# Reading a minibinder interface on a DUF503 protein

A histidine on a helix beside a largely hydrophobic sheet is the landmark of this site on the DUF503 domain-containing protein from Magnetococcales.

Target sequence: MTMFIAVLELQLDLPGVHGLKQKRGLIKGLLQRIHKNHHAAVAEVDLLDHWQSAMIGCALVGNEAAVLQRRMQKIVDAIERDSSGVVLVDYQVDILS

Starting 63-residue minibinder: MKGVTKEDIKKAKAAFPEFMKLNSAFLKALGSSNKKEMKAEADLVKHVYKNAKYLRIILKKFK

Here is the predicted structure of the unmutated complex.
Amino acid sequence: MTMFIAVLELQLDLPGVHGLKQKRGLIKGLLQRIHKNHHAAVAEVDLLDHWQSAMIGCALVGNEAAVLQRRMQKIVDAIERDSSGVVLVDYQVDILS
Amino acid sequence: MKGVTKEDIKKAKAAFPEFMKLNSAFLKALGSSNKKEMKAEADLVKHVYKNAKYLRIILKKFK
């Protein structure tokens, strides 16, 4: 049996955010969109107390690495187009195998 | 082996069953309530993020 776990790490800047409550609302909406639109497990995984930064993790499980890579790239592309006020600073895709 | 210690193997053997449990819980939560889905997925992602090194060790052995 072949199993792959893909992990996407998204480093975001939130330049229009001026309070932690505002950040949490913006990130909650982003996580919900990723979950619903890409069927990925998502969470904020670091920088929780930073107003203008966020680290988002996404995970996919499957049996074909190329499929998982393409799905992670689609998430990245969607974040680059997202108009909610997030700026993608850097990202990393890692296929655990 | 290259940088894989006996302690790393022990952690990997603990991390993989927990991953399987959390992945199963996430799959079972799909289609329930948004709150249950988001909780289950956060638990899974945080575990994977924290334990990626150890999960890779186990997954490599099953190849």

All structures and effects here were computed, and none was confirmed by experiment. In the starting model, the binder's second helix ran from the target's His35 across the sheet to its Asp94 and Leu96, with the first helix alongside. Each round modified the current lead, the best design up to that point.

## The second helix and the tail

Round 1 changed binder Ala42 to Gln and Leu55 to Val, a pairing predicted to be strongly unfavorable. Ala42 had grazed target Val42 and Ala43, and Leu55 had grazed target Ile5 and Leu96. The variant could not be placed reliably, and neither substitution can be blamed alone.

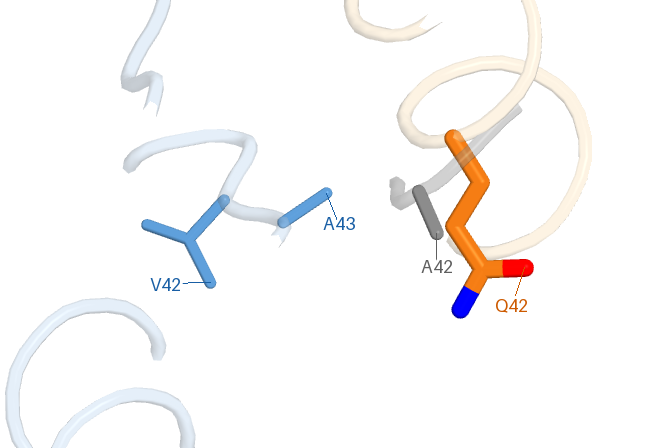
Binder Ala42 to Gln near target Val42 and Ala43, with the old side chain gray, the new one orange and target residues blue. These views use one predicted model apiece and draw its polar contacts as dashes; only those that persist from model to model count as bonds in the text.

In round 2, the binder's Lys63 to Gln variant beat the current lead on predicted affinity and replaced it. The terminal lysine had rested on target Ser97, whereas glutamine brushed target Met3 and Phe4. Binder Met38 also left target Leu31. These small shifts offer no clear explanation.

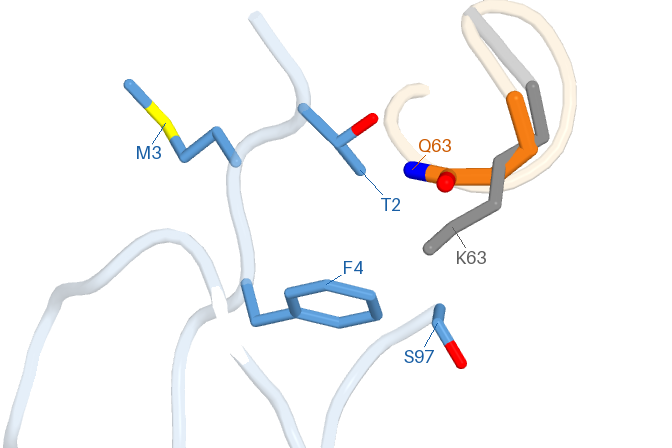
Binder Lys63 to Gln, with target Thr2, Met3, Phe4 and Ser97.

Round 3 combined binder Val45 to Ile with Arg56 to Tyr and was modelled as sharply affinity-reducing. Valine had sat against target Ala41, Val42, Ala43 and Gly57. Arginine had formed a salt bridge with target Asp94, which tyrosine cannot supply. No dependable pose emerged, and either substitution could be responsible.

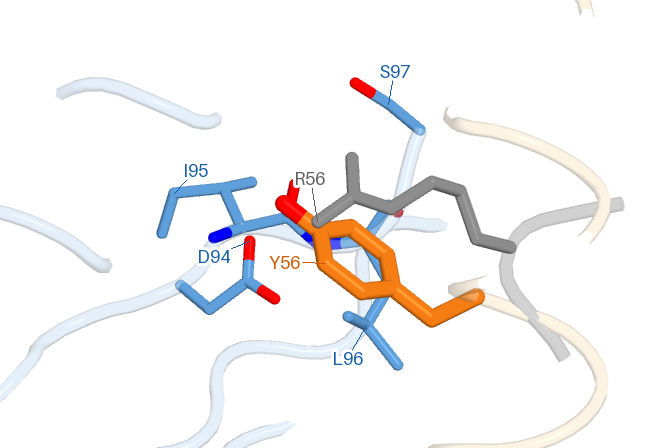
Binder Arg56 to Tyr, overlaid on the earlier pose, with target Asp94, Ile95 and Leu96.

Binder Tyr49 to Glu, in round 4, was computed to be highly unfavorable. The tyrosine had hydrogen-bonded to target Glu9 and lain against both it and target Val45. Glutamate held no lasting contact and the binder changed pose, plausibly through lost ring packing and repulsion between the two acids.

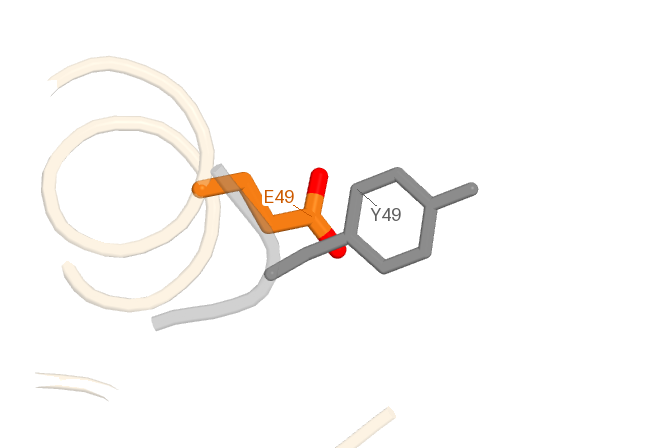
Binder Tyr49 to Glu, with the old binder overlaid on the new pose.

Round 5 took binder Leu59 to Ala and lost heavily to the current lead on predicted affinity. Leucine had covered target Met3, Ile5 and Leu96. The variant had no reliable placement, probably because a methyl group cannot span that hydrophobic patch.

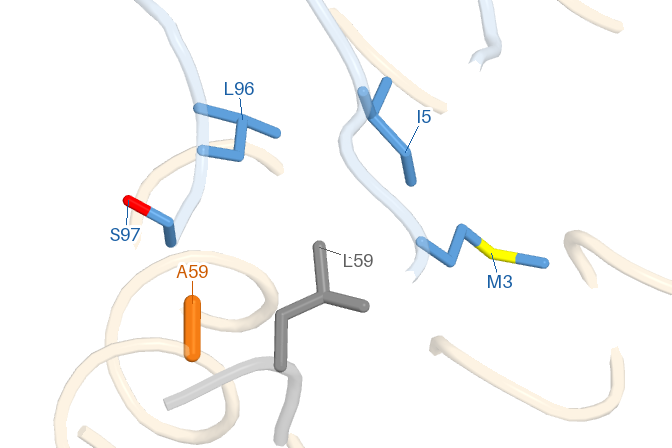
Binder Leu59 to Ala, overlaid on the earlier pose, with target Met3, Ile5 and Leu96.

## The periphery

Round 6, binder Asp8 to Glu, came out affinity-neutral in the prediction and was not kept. Neither acid at this first-helix position made steady contact with the target.

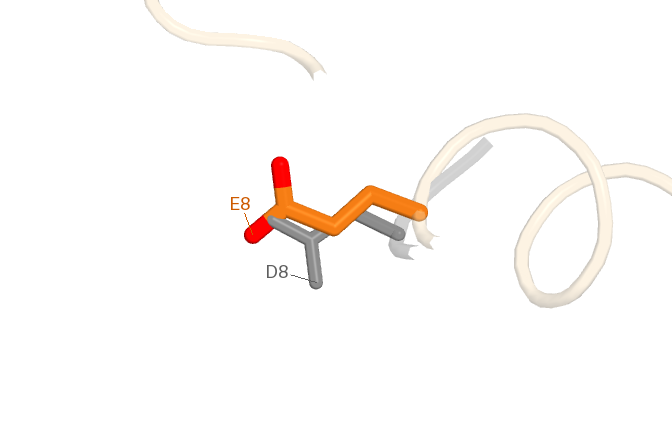
Binder Asp8 to Glu, with no target residue close enough to draw.

Binder Lys60 to His was predicted to be favorable in round 7 and was carried forward. Lysine, late in the second helix, had leaned on target Ser97, which histidine only skimmed. Binder Leu55 also loosened from target Leu96, so the contacts leave the gain unexplained.

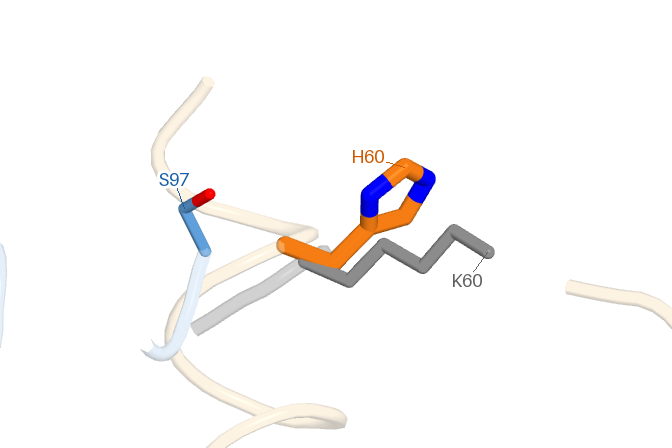
Binder Lys60 to His beside target Ser97.

## The two edges of the sheet

In round 8, binder Glu41 to Ile fell far behind the current lead on predicted affinity. This second-helix glutamate had hydrogen-bonded to target His35 and the backbone of target Val42. Isoleucine kept the packing against target His35, Ala41 and Val42 but made neither bond, and binder Phe26 lost its contact with the histidine.

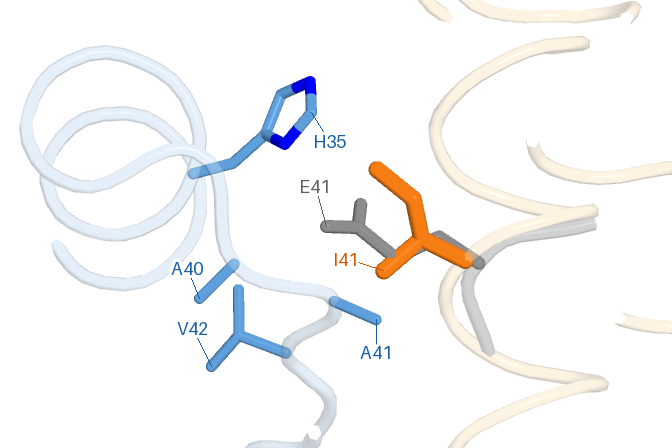
Binder Glu41 to Ile, with target His35, Ala40, Ala41 and Val42.

Round 9, binder Arg56 to Leu, was computed as severely affinity-reducing. Arginine had engaged the target through the Asp94 salt bridge, a hydrogen bond to the Ile95 backbone and packing against Leu96. Leucine could at best replace the packing, and no trustworthy pose resulted.

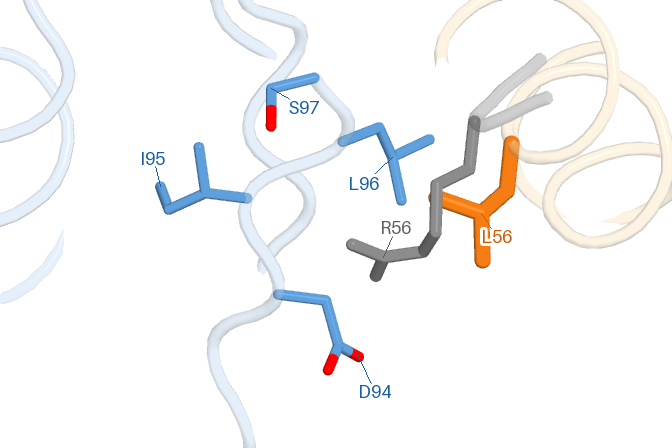
Binder Arg56 to Leu, with target Asp94, Ile95 and Leu96.

For binder Glu41 to Ala in round 10, the prediction was favorable, making it the current lead. Alanine touched only target Ala41, while binder Met38 gained packing against target Leu31 and His35. The glutamate's hydrogen bonds were evidently dispensable, so isoleucine's problem was more likely its branched bulk. A small, helix-friendly residue may let its neighbors settle closer.

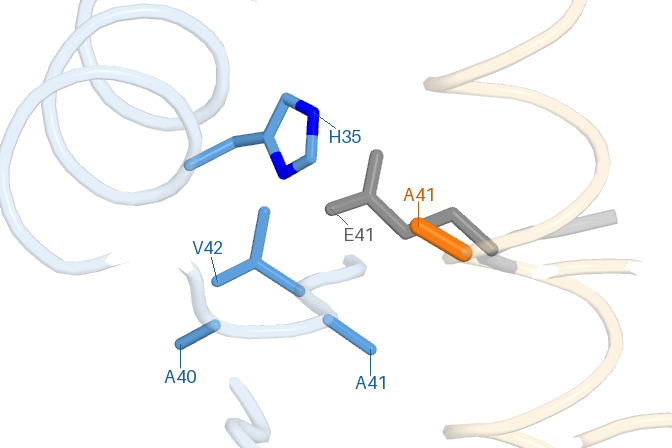
Binder Glu41 to Ala, with target His35, Ala40, Ala41 and Val42.

Round 11 changed binder Leu55 to Gln and lost by a wide margin on modelled affinity. Although leucine had only lightly touched target Ile5 and Leu96, the variant found no convincing pose. A polar amide probably suits these hydrophobic surroundings poorly.

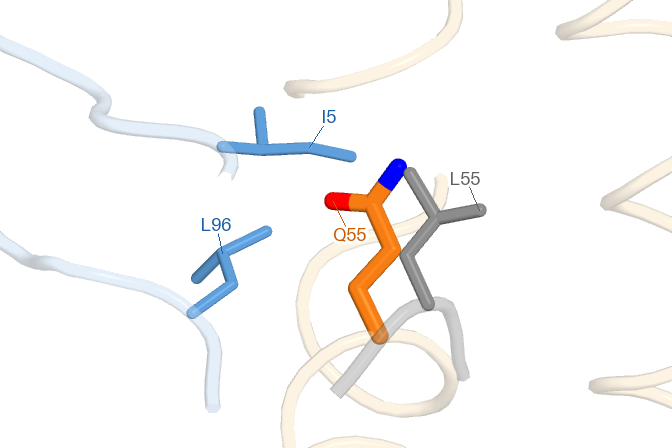
Binder Leu55 to Gln, overlaid on the earlier pose, with target Ile5 and Leu96.

Binder Leu55 to Tyr, in round 12, was predicted to reduce affinity greatly. The ring packed more fully against target Ile5 and Leu96, but binder Arg56 lost its hydrogen bond to target Ile95, and binder Leu59 left target Met3. The added bulk seems to have displaced useful neighbors.

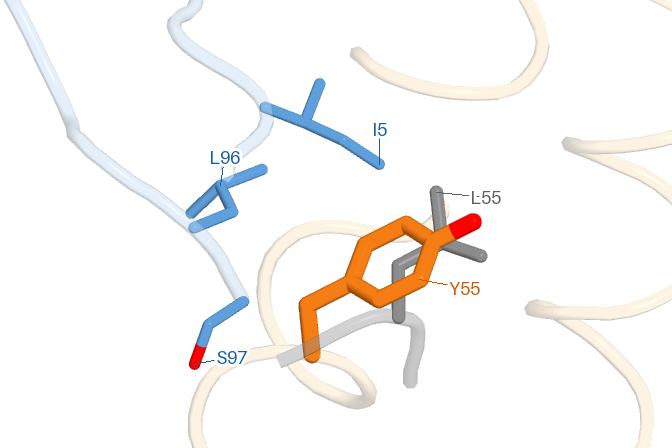
Binder Leu55 to Tyr, with target Ile5, Leu96 and Ser97.

Round 13 took binder Phe26 to Thr, with a very unfavorable computed result. The ring had reached from the first helix to target His35 and Ala41, while the shorter threonine held no stable contact. Binder Phe16 also left target Met3. New contacts from binder Val48 to target Ile5 and binder Phe62 to target Met1 apparently could not compensate.

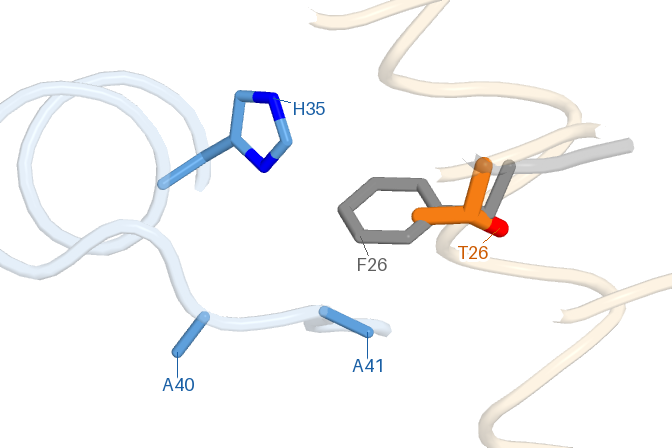
Binder Phe26 to Thr, with target His35, Ala40 and Ala41.

## The center of the sheet and its flanks

In round 14, binder Val45 to Leu trailed the current lead badly on predicted affinity. Leucine kept target Val42 and Gly57 but traded target Ala41 and Ala43 for Cys58 and Ala59, and binder Phe26 came off target Ala41. The longer side chain may have disturbed how the helix sat.

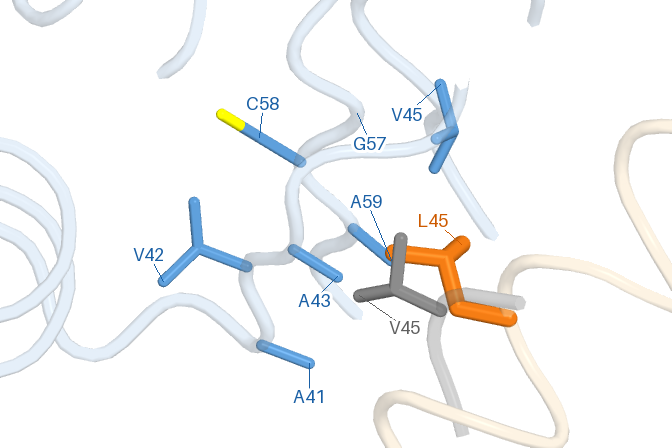
Binder Val45 to Leu, with target Ala41 through Ala43 and Gly57 through Ala59.

Round 15 paired binder Val45 to Ala with Ile58 to Tyr, was modelled as affinity-enhancing, and became the current lead. Alanine touched target Ala41 and Val42, while position 58 had no steady target contact before or after. Binder Ala41 exchanged its packing for a backbone-to-backbone hydrogen bond with target Val42, binder Glu37 gained a salt bridge to target Lys36, and binder Phe26 reached target Ala40. Binder Tyr49 lost its hydrogen bond to target Glu9, and binder Leu59 left target Met3. Closer seating of the helix is plausible, but neither substitution was tested alone.

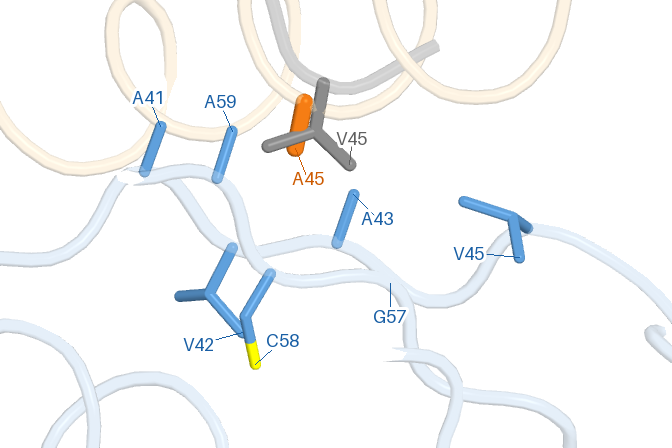
Binder Val45 to Ala, with target Ala41 through Ala43 and Gly57 through Ala59.

Binder Val48 to Glu was predicted to be deeply unfavorable in round 16. Valine had nestled against target Ile5, Val7 and Ala59. The variant lacked a credible pose, consistent with the cost of burying a charge among nonpolar side chains.

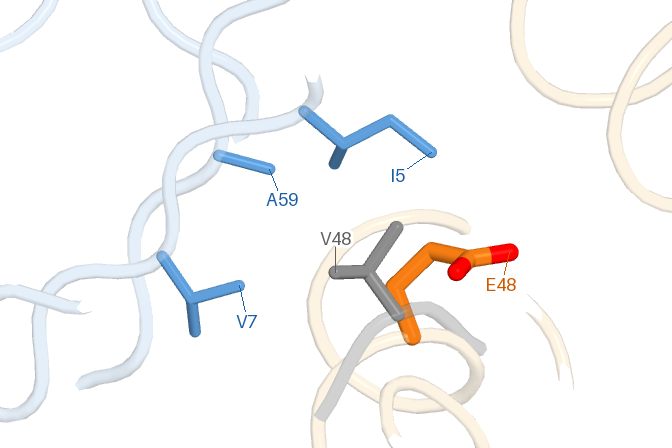
Binder Val48 to Glu, overlaid on the earlier pose, with target Ile5, Val7 and Ala59.

Round 17 changed binder Met38 to Ile and Ala45 to Gln, and lost decisively on computed affinity. The flexible methionine had lain along target Leu31, Gln32 and His35, with the alanine against the sheet. No reliable pose remained. Branching at 38, crowding at 45 or both could explain it.

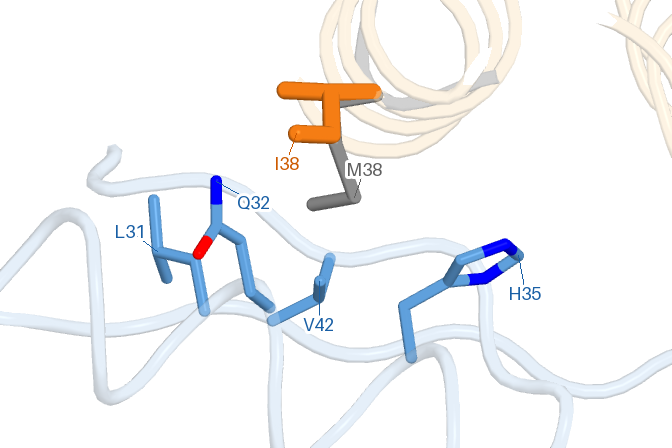
Binder Met38 to Ile, overlaid on the earlier pose, with target Leu31, Gln32, His35 and Val42.

Round 18, binder Arg56 to Met, was strongly affinity-reducing in the model and left the pose uncertain. Methionine is long and flexible but cannot pair with target Asp94 or donate a side-chain hydrogen bond to target Ile95, which suggests that arginine's charged tip mattered.

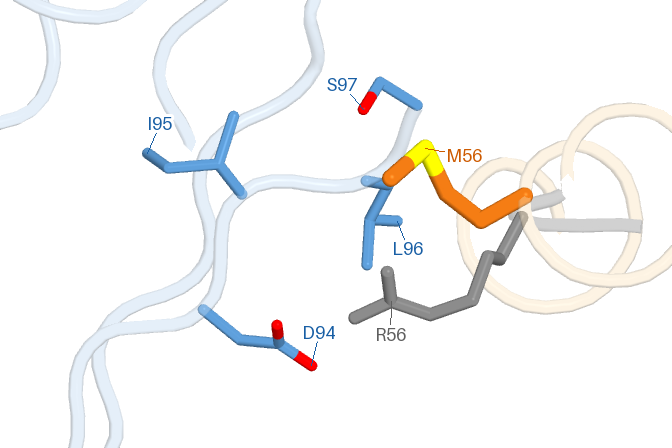
Binder Arg56 to Met, with target Asp94, Ile95 and Leu96.

Binder Leu55 to Phe, in round 19, gave a highly unfavorable prediction. Both residues contacted target Ile5, but binder Met20, Phe26 and Val48 lost target Met3, Ala40 and Val7, respectively. Taken with tyrosine, this points to ring bulk as the likely problem.

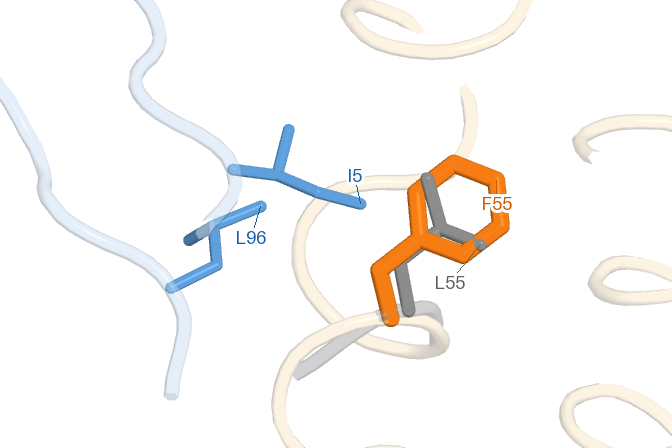
Binder Leu55 to Phe, with target Ile5 and Leu96.

## The whole interface

The best design came from round 15 and far outranked the start in predicted binding. It carried Glu41 to Ala, Val45 to Ala, Ile58 to Tyr, Lys60 to His and Lys63 to Gln.

Final sequence: MKGVTKEDIKKAKAAFPEFMKLNSAFLKALGSSNKKEMKAAADLAKHVYKNAKYLRIYLHKFQ

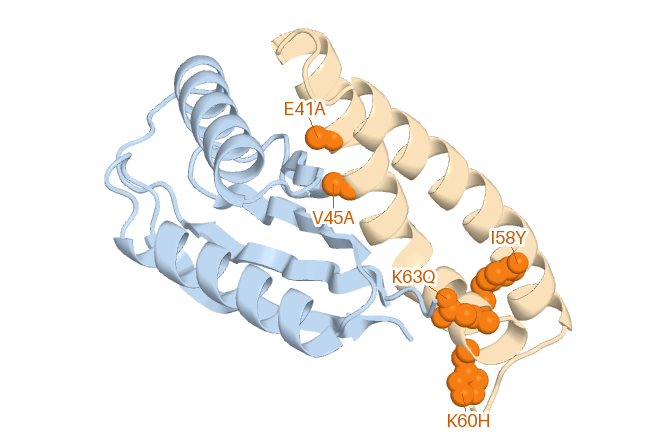
The final complex, with the target pale blue, the binder pale orange and side chains that differ from the start as orange spheres.

The predictions favor a helix lying close to the sheet, with small residues at binder positions 41 and, less certainly, 45. Aliphatic side chains at binder 48, 55 and 59 cover the patch around target Ile5 and Leu96. Near target His35, they favor binder Phe26, accompanied by Met38 and Glu37. Across the sheet, they favor binder Tyr49 against target Glu9 and binder Arg56 against target Asp94, with glutamine preferred to lysine at the binder's tail.

The changes they disfavor on the binder are acids at 48 or 49, isoleucine at 41, leucine at 45, an amide or aromatic ring at 55, shorter side chains at 26 or 59, and uncharged replacements for Arg56.